The binder covers a mostly helical surface on the ANTAR domain-containing protein of Amycolatopsis thailandensis, where hydrophobic side chains lie among arginines, and extends over the target's C-terminal loop. It is an antibody Fv. All structures and outcomes described here come from computation, and none from experiment.

Target sequence: MHRPDPSGLIEQAKGMIMLMCTCDAEQAFAALREVSRHTQVTLHDVADVIVASGTRTVLTTVDEDTARRIRREVRLRIFGAFEK

Starting design: VH: QVQLPESGPRLVKPSETLSLTCSVSGESVSSRDYAWTWIRQHPGKGLEWIGNINYSGITRYSPSLKTRLTISIDTSKNQFYLRLNSATAADTAVYYCARISTEPGPTGYTPHGIDVWGQGTTVTVSS VL: DIVMTQSPLSLPVTPGEPASISCRSSQSDEWLAPFASIDWYLQKPGQSPQLLIYLMDDRASGVPDRFSGSGSGTYFTLKISRVEAEDVGVYYCMQIRRGRLTFGQGTKVEIK

Backbone model:
Amino acid sequence: MHRPDPSGLIEQAKGMIMLMCTCDAEQAFAALREVSRHTQVTLHDVADVIVASGTRTVLTTVDEDTARRIRREVRLRIFGAFEK
Amino acid sequence: QVQLPESGPRLVKPSETLSLTCSVSGESVSSRDYAWTWIRQHPGKGLEWIGNINYSGITRYSPSLKTRLTISIDTSKNQFYLRLNSATAADTAVYYCARISTEPGPTGYTPHGIDVWGQGTTVTVSS
Amino acid sequence: DIVMTQSPLSLPVTPGEPASISCRSSQSDEWLAPFASIDWYLQKPGQSPQLLIYLMDDRASGVPDRFSGSGSGTYFTLKISRVEAEDVGVYYCMQIRRGRLTFGQGTKVEIK
């Protein structure tokens, strides 16, 4: 399986968040940064978890416990959000 | 402790407007931590969502009721309101107001459950 | 837009036995599945509904640990490890998607 470079993963994760919350790219990026801050995981690895989870691909950069924490933060802060 | 008593007429005539008030105590309706919702339950049936309003006045309505529905908020009275125009017998139900726990964020606000419910008020639409 | 389908609609129980209620969302985007969640509510006879579980598996304050939630994709489960008499009532799942709330049709739990 081929992984995109770091900036490609971040753009892919932003795209997924834009669809989850019906928000623009600036809001999506801010949401990625929030998840990164709250989990103490780099922006790149947060993006990796989001993209890998949504595409059902195998993670190599974080353990499953960390991936679950990131997915919980996405559920908590992004999924099902009321618009603006 | 937070309380959400509903009030308004218990009997509404067909074609008239169903109007209810939720009087919030123990919490401010202008808090960024919460959104406010109306939910109803027809006799012998399950729960049906009507709509929400947040601290800034942004509303979201059930598609089936949207054309007849207005939800509003008055921060000075610490109340929020339901108006449902052109009432019919199908609107006969118990009406609840309730509080949605939320967290503000860059994509909007995220709900964490409907954590406080009013006691409910029965509204009958009949001639 | 979405429909929440509960099963079973009626669940007779004996106190001390486990119970399980399922809820299925019509939301079909497989890529959202890892991030989806629901709430569970209980309406005891003659009472307003009360929150049991939010974010799929978090118990609300004061809810006993015999209640647990889980789920994957569009399929979610509420379990009661040992039913007690005070657990009777109607259980509702609810999902929020794009700012809209959708309840399941309810599962009536009663002592047989």

Binder residues carry the prefix H: (heavy) or L: (light) and are numbered sequentially along each chain, while target residues have no prefix. Initially, CDR-L1 covers M16, M20 and F79, CDR-H3 reaches from C21 and Q27 to L76, and both CDR3 loops meet F82. Each mutant is made from the working design, the best so far, and compared with it.

L:A36P, in CDR-L1, is predicted to be harmful. The alanine rests against F79, whereas proline loses that contact and only grazes R75. L:W31 also leaves M16, so proline's constrained backbone may disturb how the loop sits. The alanine stays.

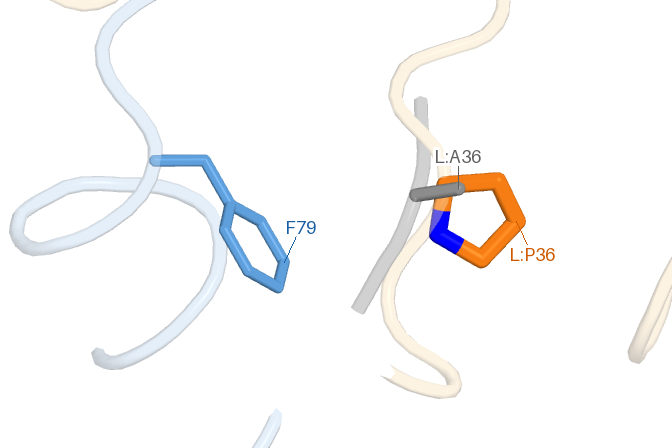
L:A36P near F79, with the old side chain in gray, the new one in orange and target residues in blue. Only one of the repeated predictions is pictured each time, with dashes for its possible hydrogen bonds; the text counts only contacts that most of the models share.

L:G99I, in CDR-L3, is predicted to be harmless, though no improvement. Isoleucine packs against F82, which glycine hardly reaches, but H:I100 loses F82 and H:R60 loses its salt bridge to E83. The gains and losses may cancel, and the mutation is not adopted.

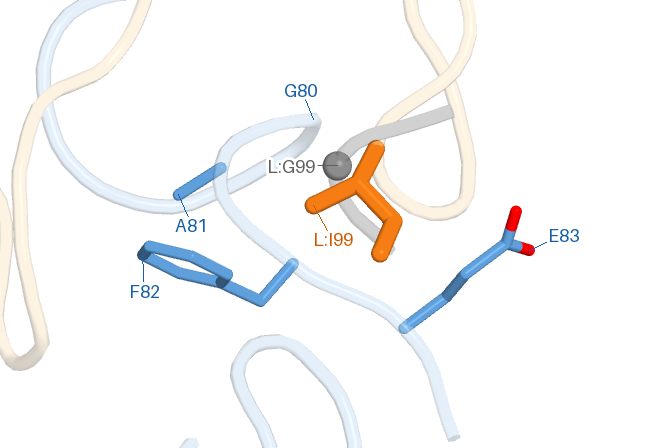
L:G99I with G80, A81, F82 and E83.

Together, H:T107L in CDR-H3 and L:S37N in CDR-L1 are predicted to be helpful. Leucine keeps threonine's contacts with C21 and C23 and adds Q27, A31 and I78, plausibly because a larger nonpolar side chain fills this mostly hydrophobic patch better. Asparagine lies against F79, where serine lay against R75. Neither mutation can be credited alone, and both enter the working design.

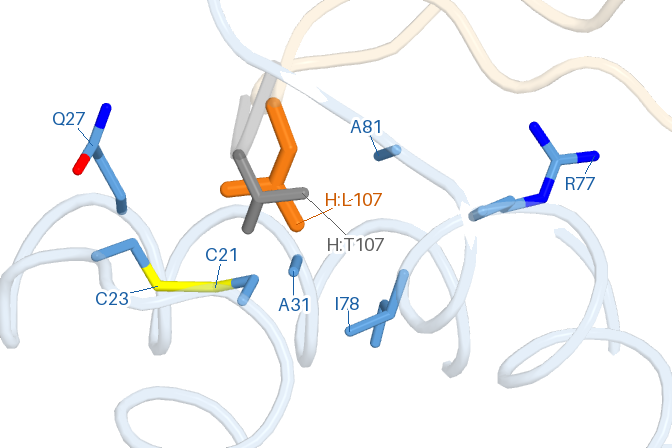
H:T107L among C21, C23, Q27, A31 and I78.

The CDR-L3 pair L:R98Y and L:G99N is predicted to be harmful. Tyrosine retains arginine's contacts with C21 and hydrogen-bonds to E83, but gives up the hydrogen bond to T22. Asparagine bonds to the backbone of A81 and E83 in place of glycine's bond to G80. Meanwhile CDR-L1 loses packing on L19, M20 and S53, which may outweigh the new polar contacts. The pair is dropped.

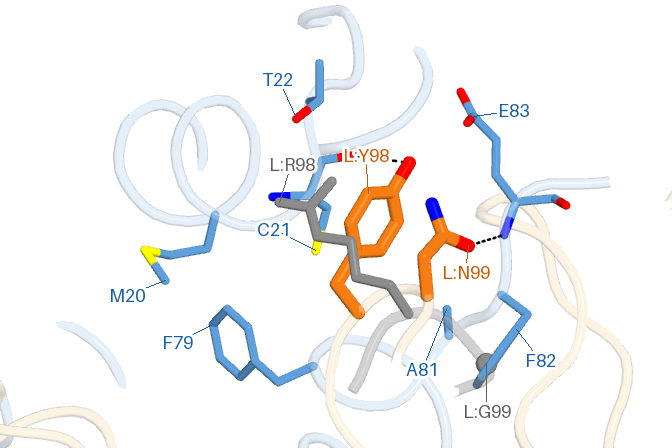
L:R98Y and L:G99N near C21, T22, A81 and E83.

A helpful effect is predicted for H:G105S with H:P106Y, in CDR-H3. Serine touches R77, whereas glycine had no stable contact. Proline packed against A30 and E34; tyrosine covers Q27 and A30, and its backbone hydrogen-bonds to E34. Replacing proline frees a backbone NH, which may explain that bond. Both mutations are carried forward.

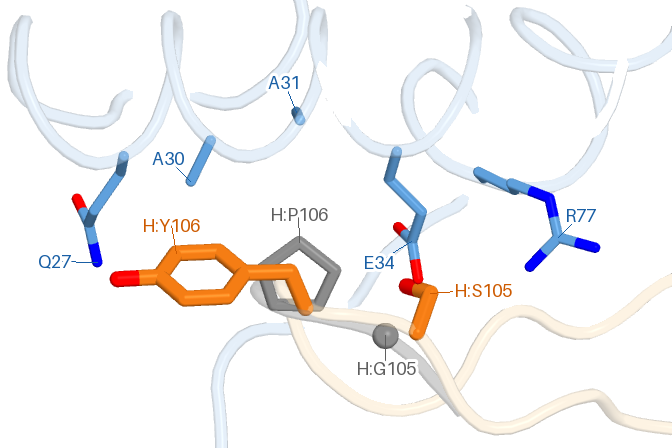
H:G105S and H:P106Y beside Q27, A30, E34 and R77.

L:I96W, in CDR-L3, is predicted to be very harmful. Isoleucine only brushes F79 and G80 in the working design, and tryptophan makes no consistent target contact. Farther away, the L:E30 salt bridge to R56 and the L:W31 contact with L19 disappear. The bulky ring probably displaces neighboring loops, and isoleucine is kept.

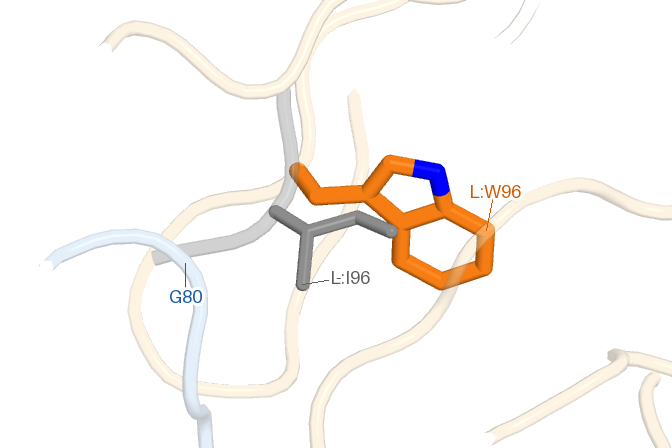
L:I96W near G80.

Combining L:N37Y with L:R98Y is also predicted to be very harmful. In the working design, L:N37 hydrogen-bonds to the R75 backbone and touches F79, and tyrosine exchanges both for packing on L76 and G80. L:Y98 keeps the backbone bond to F79 but loses arginine's bonds to M20 and T22. Aromatic packing seems a poor substitute for these polar contacts, and neither mutation is retained.

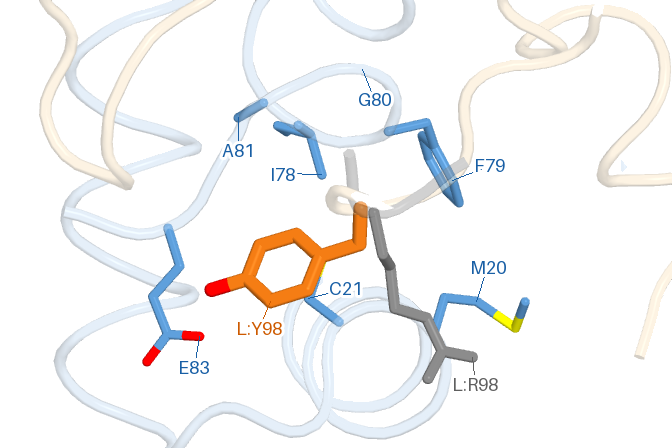
L:R98Y near M20, C21 and F79.

H:H112Y, in CDR-H3, is predicted to be helpful. Both rings pack against L76, but the larger tyrosine may cover it better. Elsewhere, H:R60 pairs with E83, H:I100 meets F82 and H:P111 meets G80, while H:T110 loses its bond to the L76 backbone and H:S105 moves off R77. The benefit may therefore be partly indirect. Tyrosine joins the working design.

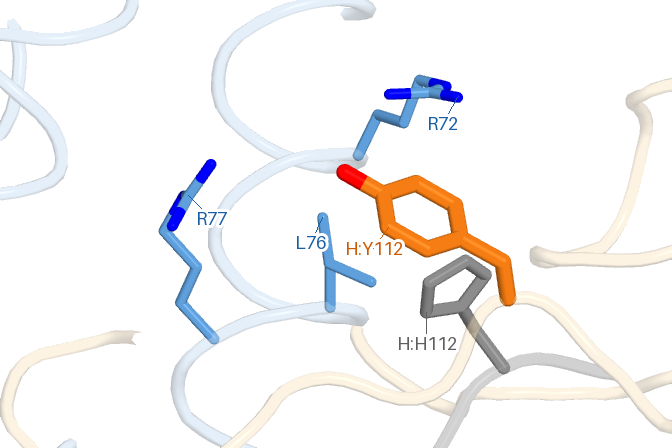
H:H112Y with R72, L76 and R77.

For H:R60E in CDR-H2 together with L:N37D, the prediction is very harmful. Glutamate touches F82 but cannot replace arginine's salt bridge to the acidic E83. Aspartate forms a salt bridge with R75, yet loses the bond to its backbone and the contact with F79, consistent with its lack of a side-chain hydrogen-bond donor. Either change could be responsible, and both are discarded.

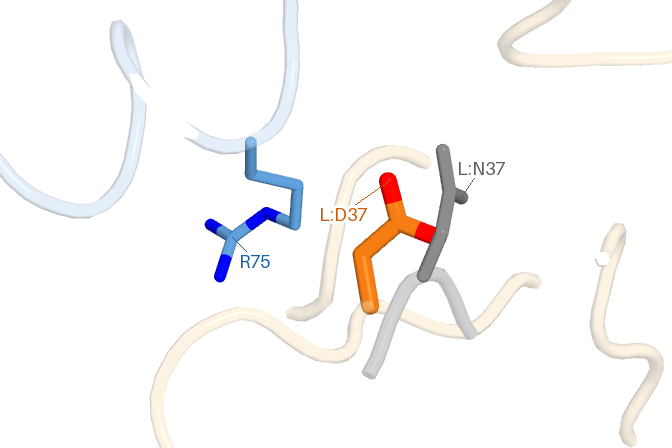
L:N37D beside R75, with the old binder laid onto the new pose.

The mutant carrying L:W31L in CDR-L1 and L:R97L in CDR-L3 is predicted to be very harmful as well. Tryptophan spans M16, L19, M20 and G54, while leucine reaches only M16 and G54. L:L97 lacks arginine's hydrogen bond to the M20 backbone and scarcely meets F79. L:F35 also loses M16 and M20, suggesting that the smaller side chains leave this patch poorly covered. The originals remain.

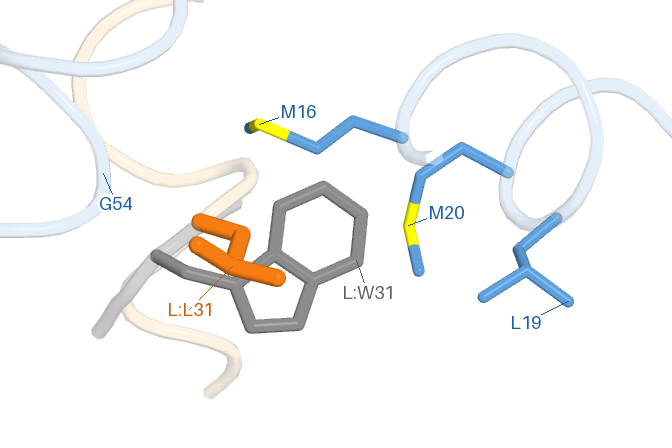
L:W31L against M16, L19, M20 and G54.

Reverting CDR-H3 with H:S105G and H:Y106P is predicted to be harmful. Position H:105 makes little contact with either side chain. Proline packs on A30 and E34 but loses tyrosine's contact with Q27 and the backbone bond to E34. This agrees with the earlier gain from the opposite pair, which stays in place.

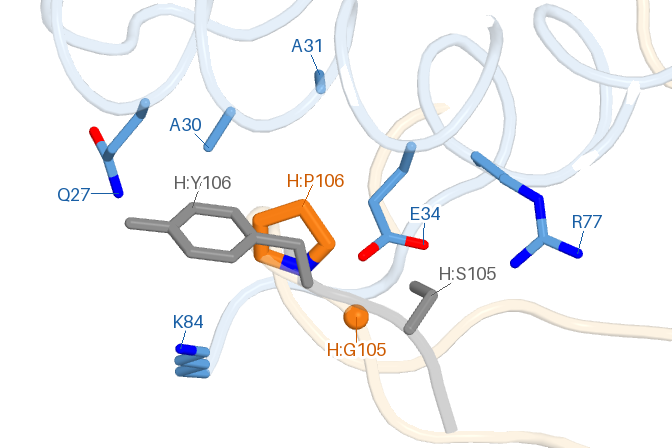
H:S105G and H:Y106P near Q27, A30, E34 and R77.

H:G108S in CDR-H3, paired with L:D58F in CDR-L2, is predicted to be very harmful. Serine gains contact with K84, which glycine only skims. Phenylalanine lies against R68 and R72 but cannot form aspartate's salt bridges with them, and the H:R60 bridge to E83 also goes. Lost charge pairing is a plausible cause, although the two mutations are not separated. Neither is kept.

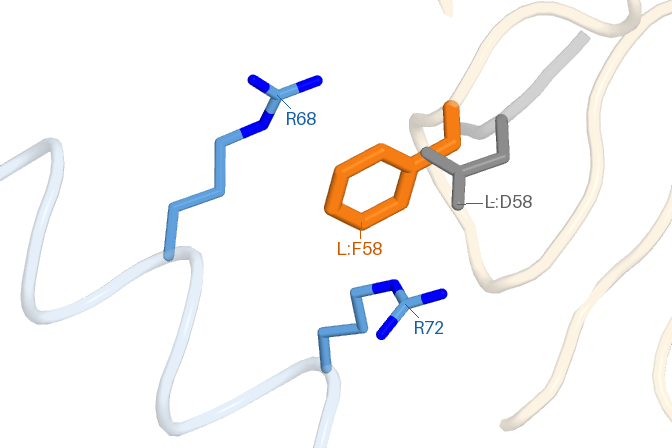
L:D58F beside R68 and R72.

The CDR-H3 mutations H:P104S and H:Y109L are predicted to be harmless but bring no gain. Serine hydrogen-bonds to K84, whereas proline had only a glancing contact with R77. Leucine preserves tyrosine's packing and backbone bond with F82 and adds K84, while H:I100 loses F82. An aromatic ring thus appears dispensable at H:109 in this pairing. The working design is unchanged.

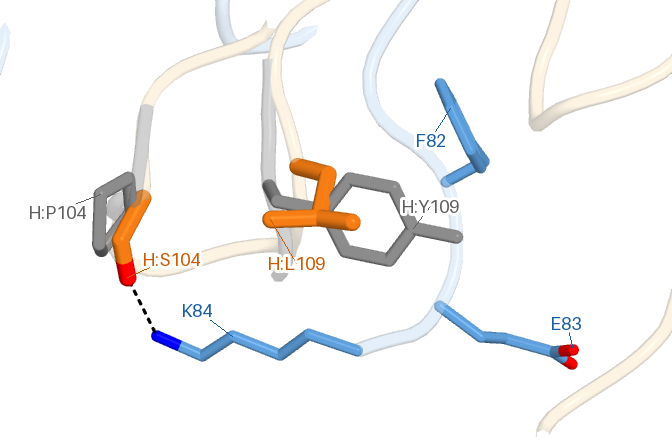
H:P104S and H:Y109L near F82, E83 and K84.

A very harmful outcome is predicted for H:I58L in CDR-H2 with L:N37I. Leucine packs against K84 as isoleucine did. L:I37 still touches R75 but loses the hydrogen bond to its backbone and the contact with F79, and L:L55 leaves R75. The contacts point to asparagine's missing amide as the likelier cause. The mutant is set aside.

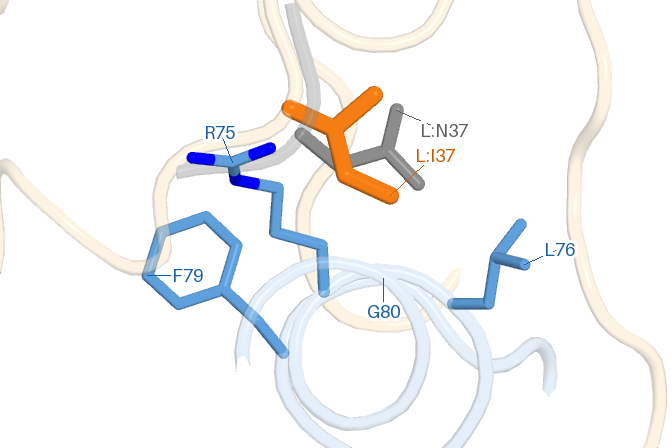
L:N37I with R75, L76, F79 and G80.

H:S105G with H:Y112Q is likewise predicted to be very harmful. Glycine, like serine, is barely in contact, and glutamine still touches L76, so the direct contacts do not explain the result. A flexible polar side chain may cover L76 less well than a ring, and H:L107 and H:I58 lose A31 and K84, respectively. Serine and tyrosine are retained.

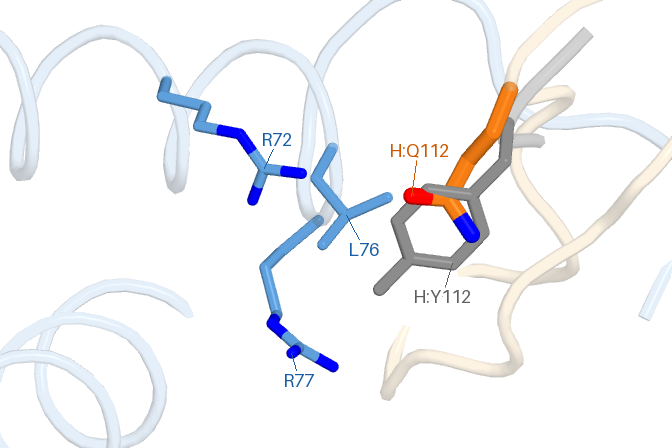
H:Y112Q near R72, L76 and R77.

L:N37I, now with L:I96L, is again predicted to be very harmful. L:L96 keeps the contacts that isoleucine makes with G80 and F82 in the current working design. L:I37 once more loses the R75 backbone bond and F79, and L:A36 also comes off F79. The same losses with different accompanying mutations strengthen the inference that L:N37 matters. Both mutations are rejected.

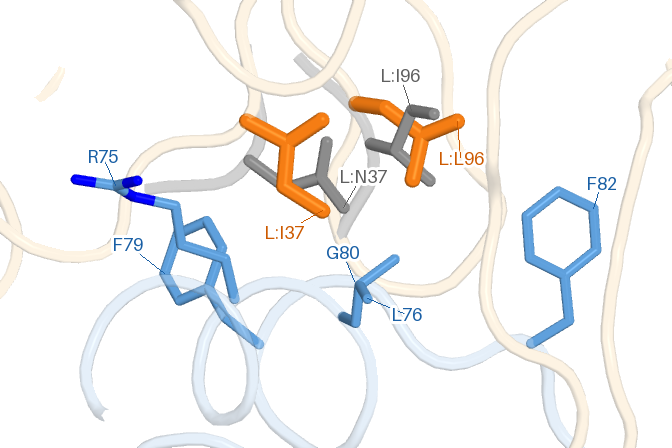
L:N37I and L:I96L with R75, F79, G80 and F82.

L:A36E is predicted to be harmless, with no advantage. Unlike proline earlier, glutamate keeps alanine's contact with F79, so the position may tolerate a longer side chain if that contact survives. L:P34 gains R56, while L:R97 loses its bond to the M20 backbone. Alanine remains in the working design.

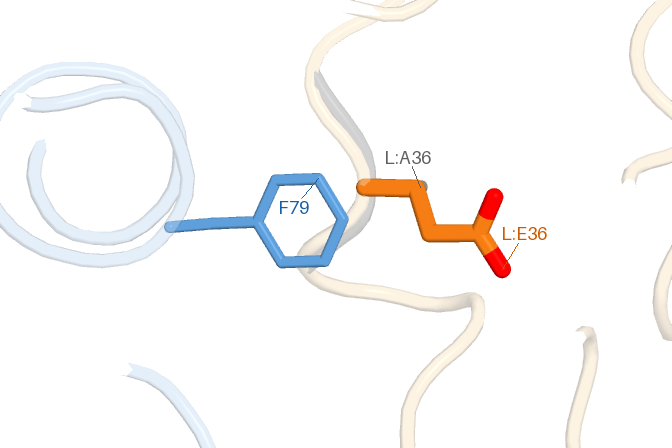
L:A36E beside F79.

Pairing H:Y106F with L:R98I is predicted to be harmful. Phenylalanine keeps A30 and the backbone bond to E34 but loses Q27, which tyrosine's hydroxyl may help it reach. Isoleucine keeps C21 and the backbone bond to F79 but cannot make arginine's hydrogen bond to T22. CDR-L1 also loses packing on F79. The shares of the two mutations are unresolved, and neither is adopted.

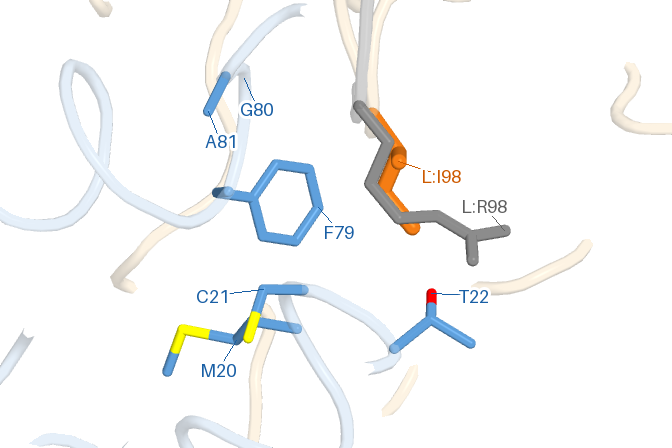
L:R98I near C21, T22 and F79.

The best design overall carries H:G105S, H:P106Y, H:T107L, H:H112Y and L:S37N. It is predicted to be far better than the starting design, and its interface is modelled with confidence.

Final design: VH: QVQLPESGPRLVKPSETLSLTCSVSGESVSSRDYAWTWIRQHPGKGLEWIGNINYSGITRYSPSLKTRLTISIDTSKNQFYLRLNSATAADTAVYYCARISTEPSYLGYTPYGIDVWGQGTTVTVSS VL: DIVMTQSPLSLPVTPGEPASISCRSSQSDEWLAPFANIDWYLQKPGQSPQLLIYLMDDRASGVPDRFSGSGSGTYFTLKISRVEAEDVGVYYCMQIRRGRLTFGQGTKVEIK

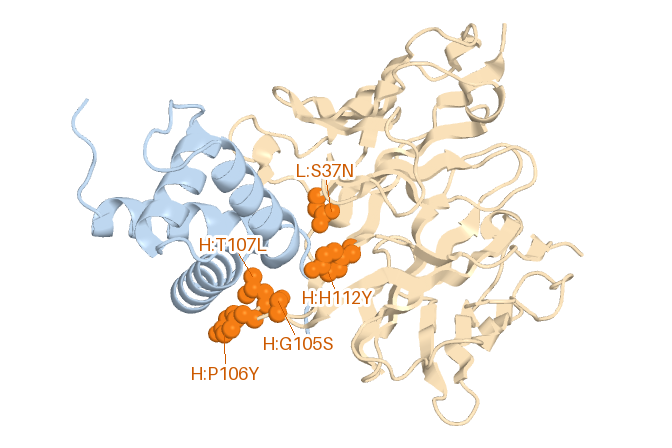
The whole final complex, with the target in pale blue, the binder in pale orange and side chains that differ from the start as orange spheres.

For this target, the predictions favor broad hydrophobic coverage bordered by specific polar contacts, although most evidence comes from paired mutations. Large aromatics at L:W31 and L:F35 cover the patch around M16 and M20, and H:I100, H:Y109, H:P111 and L:I96 pack around F82. CDR-H3 does best with leucine at H:107 against C21, A31 and I78, tyrosine at H:112 against L76, and serine at H:105 beside a tyrosine at H:106 that reaches Q27 and A30.

The favored polar residues are asparagine at L:37 for the R75 backbone and arginines at L:97 and L:98 for the M20 backbone and T22. Complementary charges complete the interface, with L:D58 facing R68 and R72, and H:R60 facing E83. The predictions argue against proline at L:36, tryptophan at L:96, a smaller side chain at L:31, glutamine at H:112, and replacements that give up these hydrogen bonds or charge pairs. Extra contacts from L:99, or from H:104 and H:109 together, bring no predicted gain.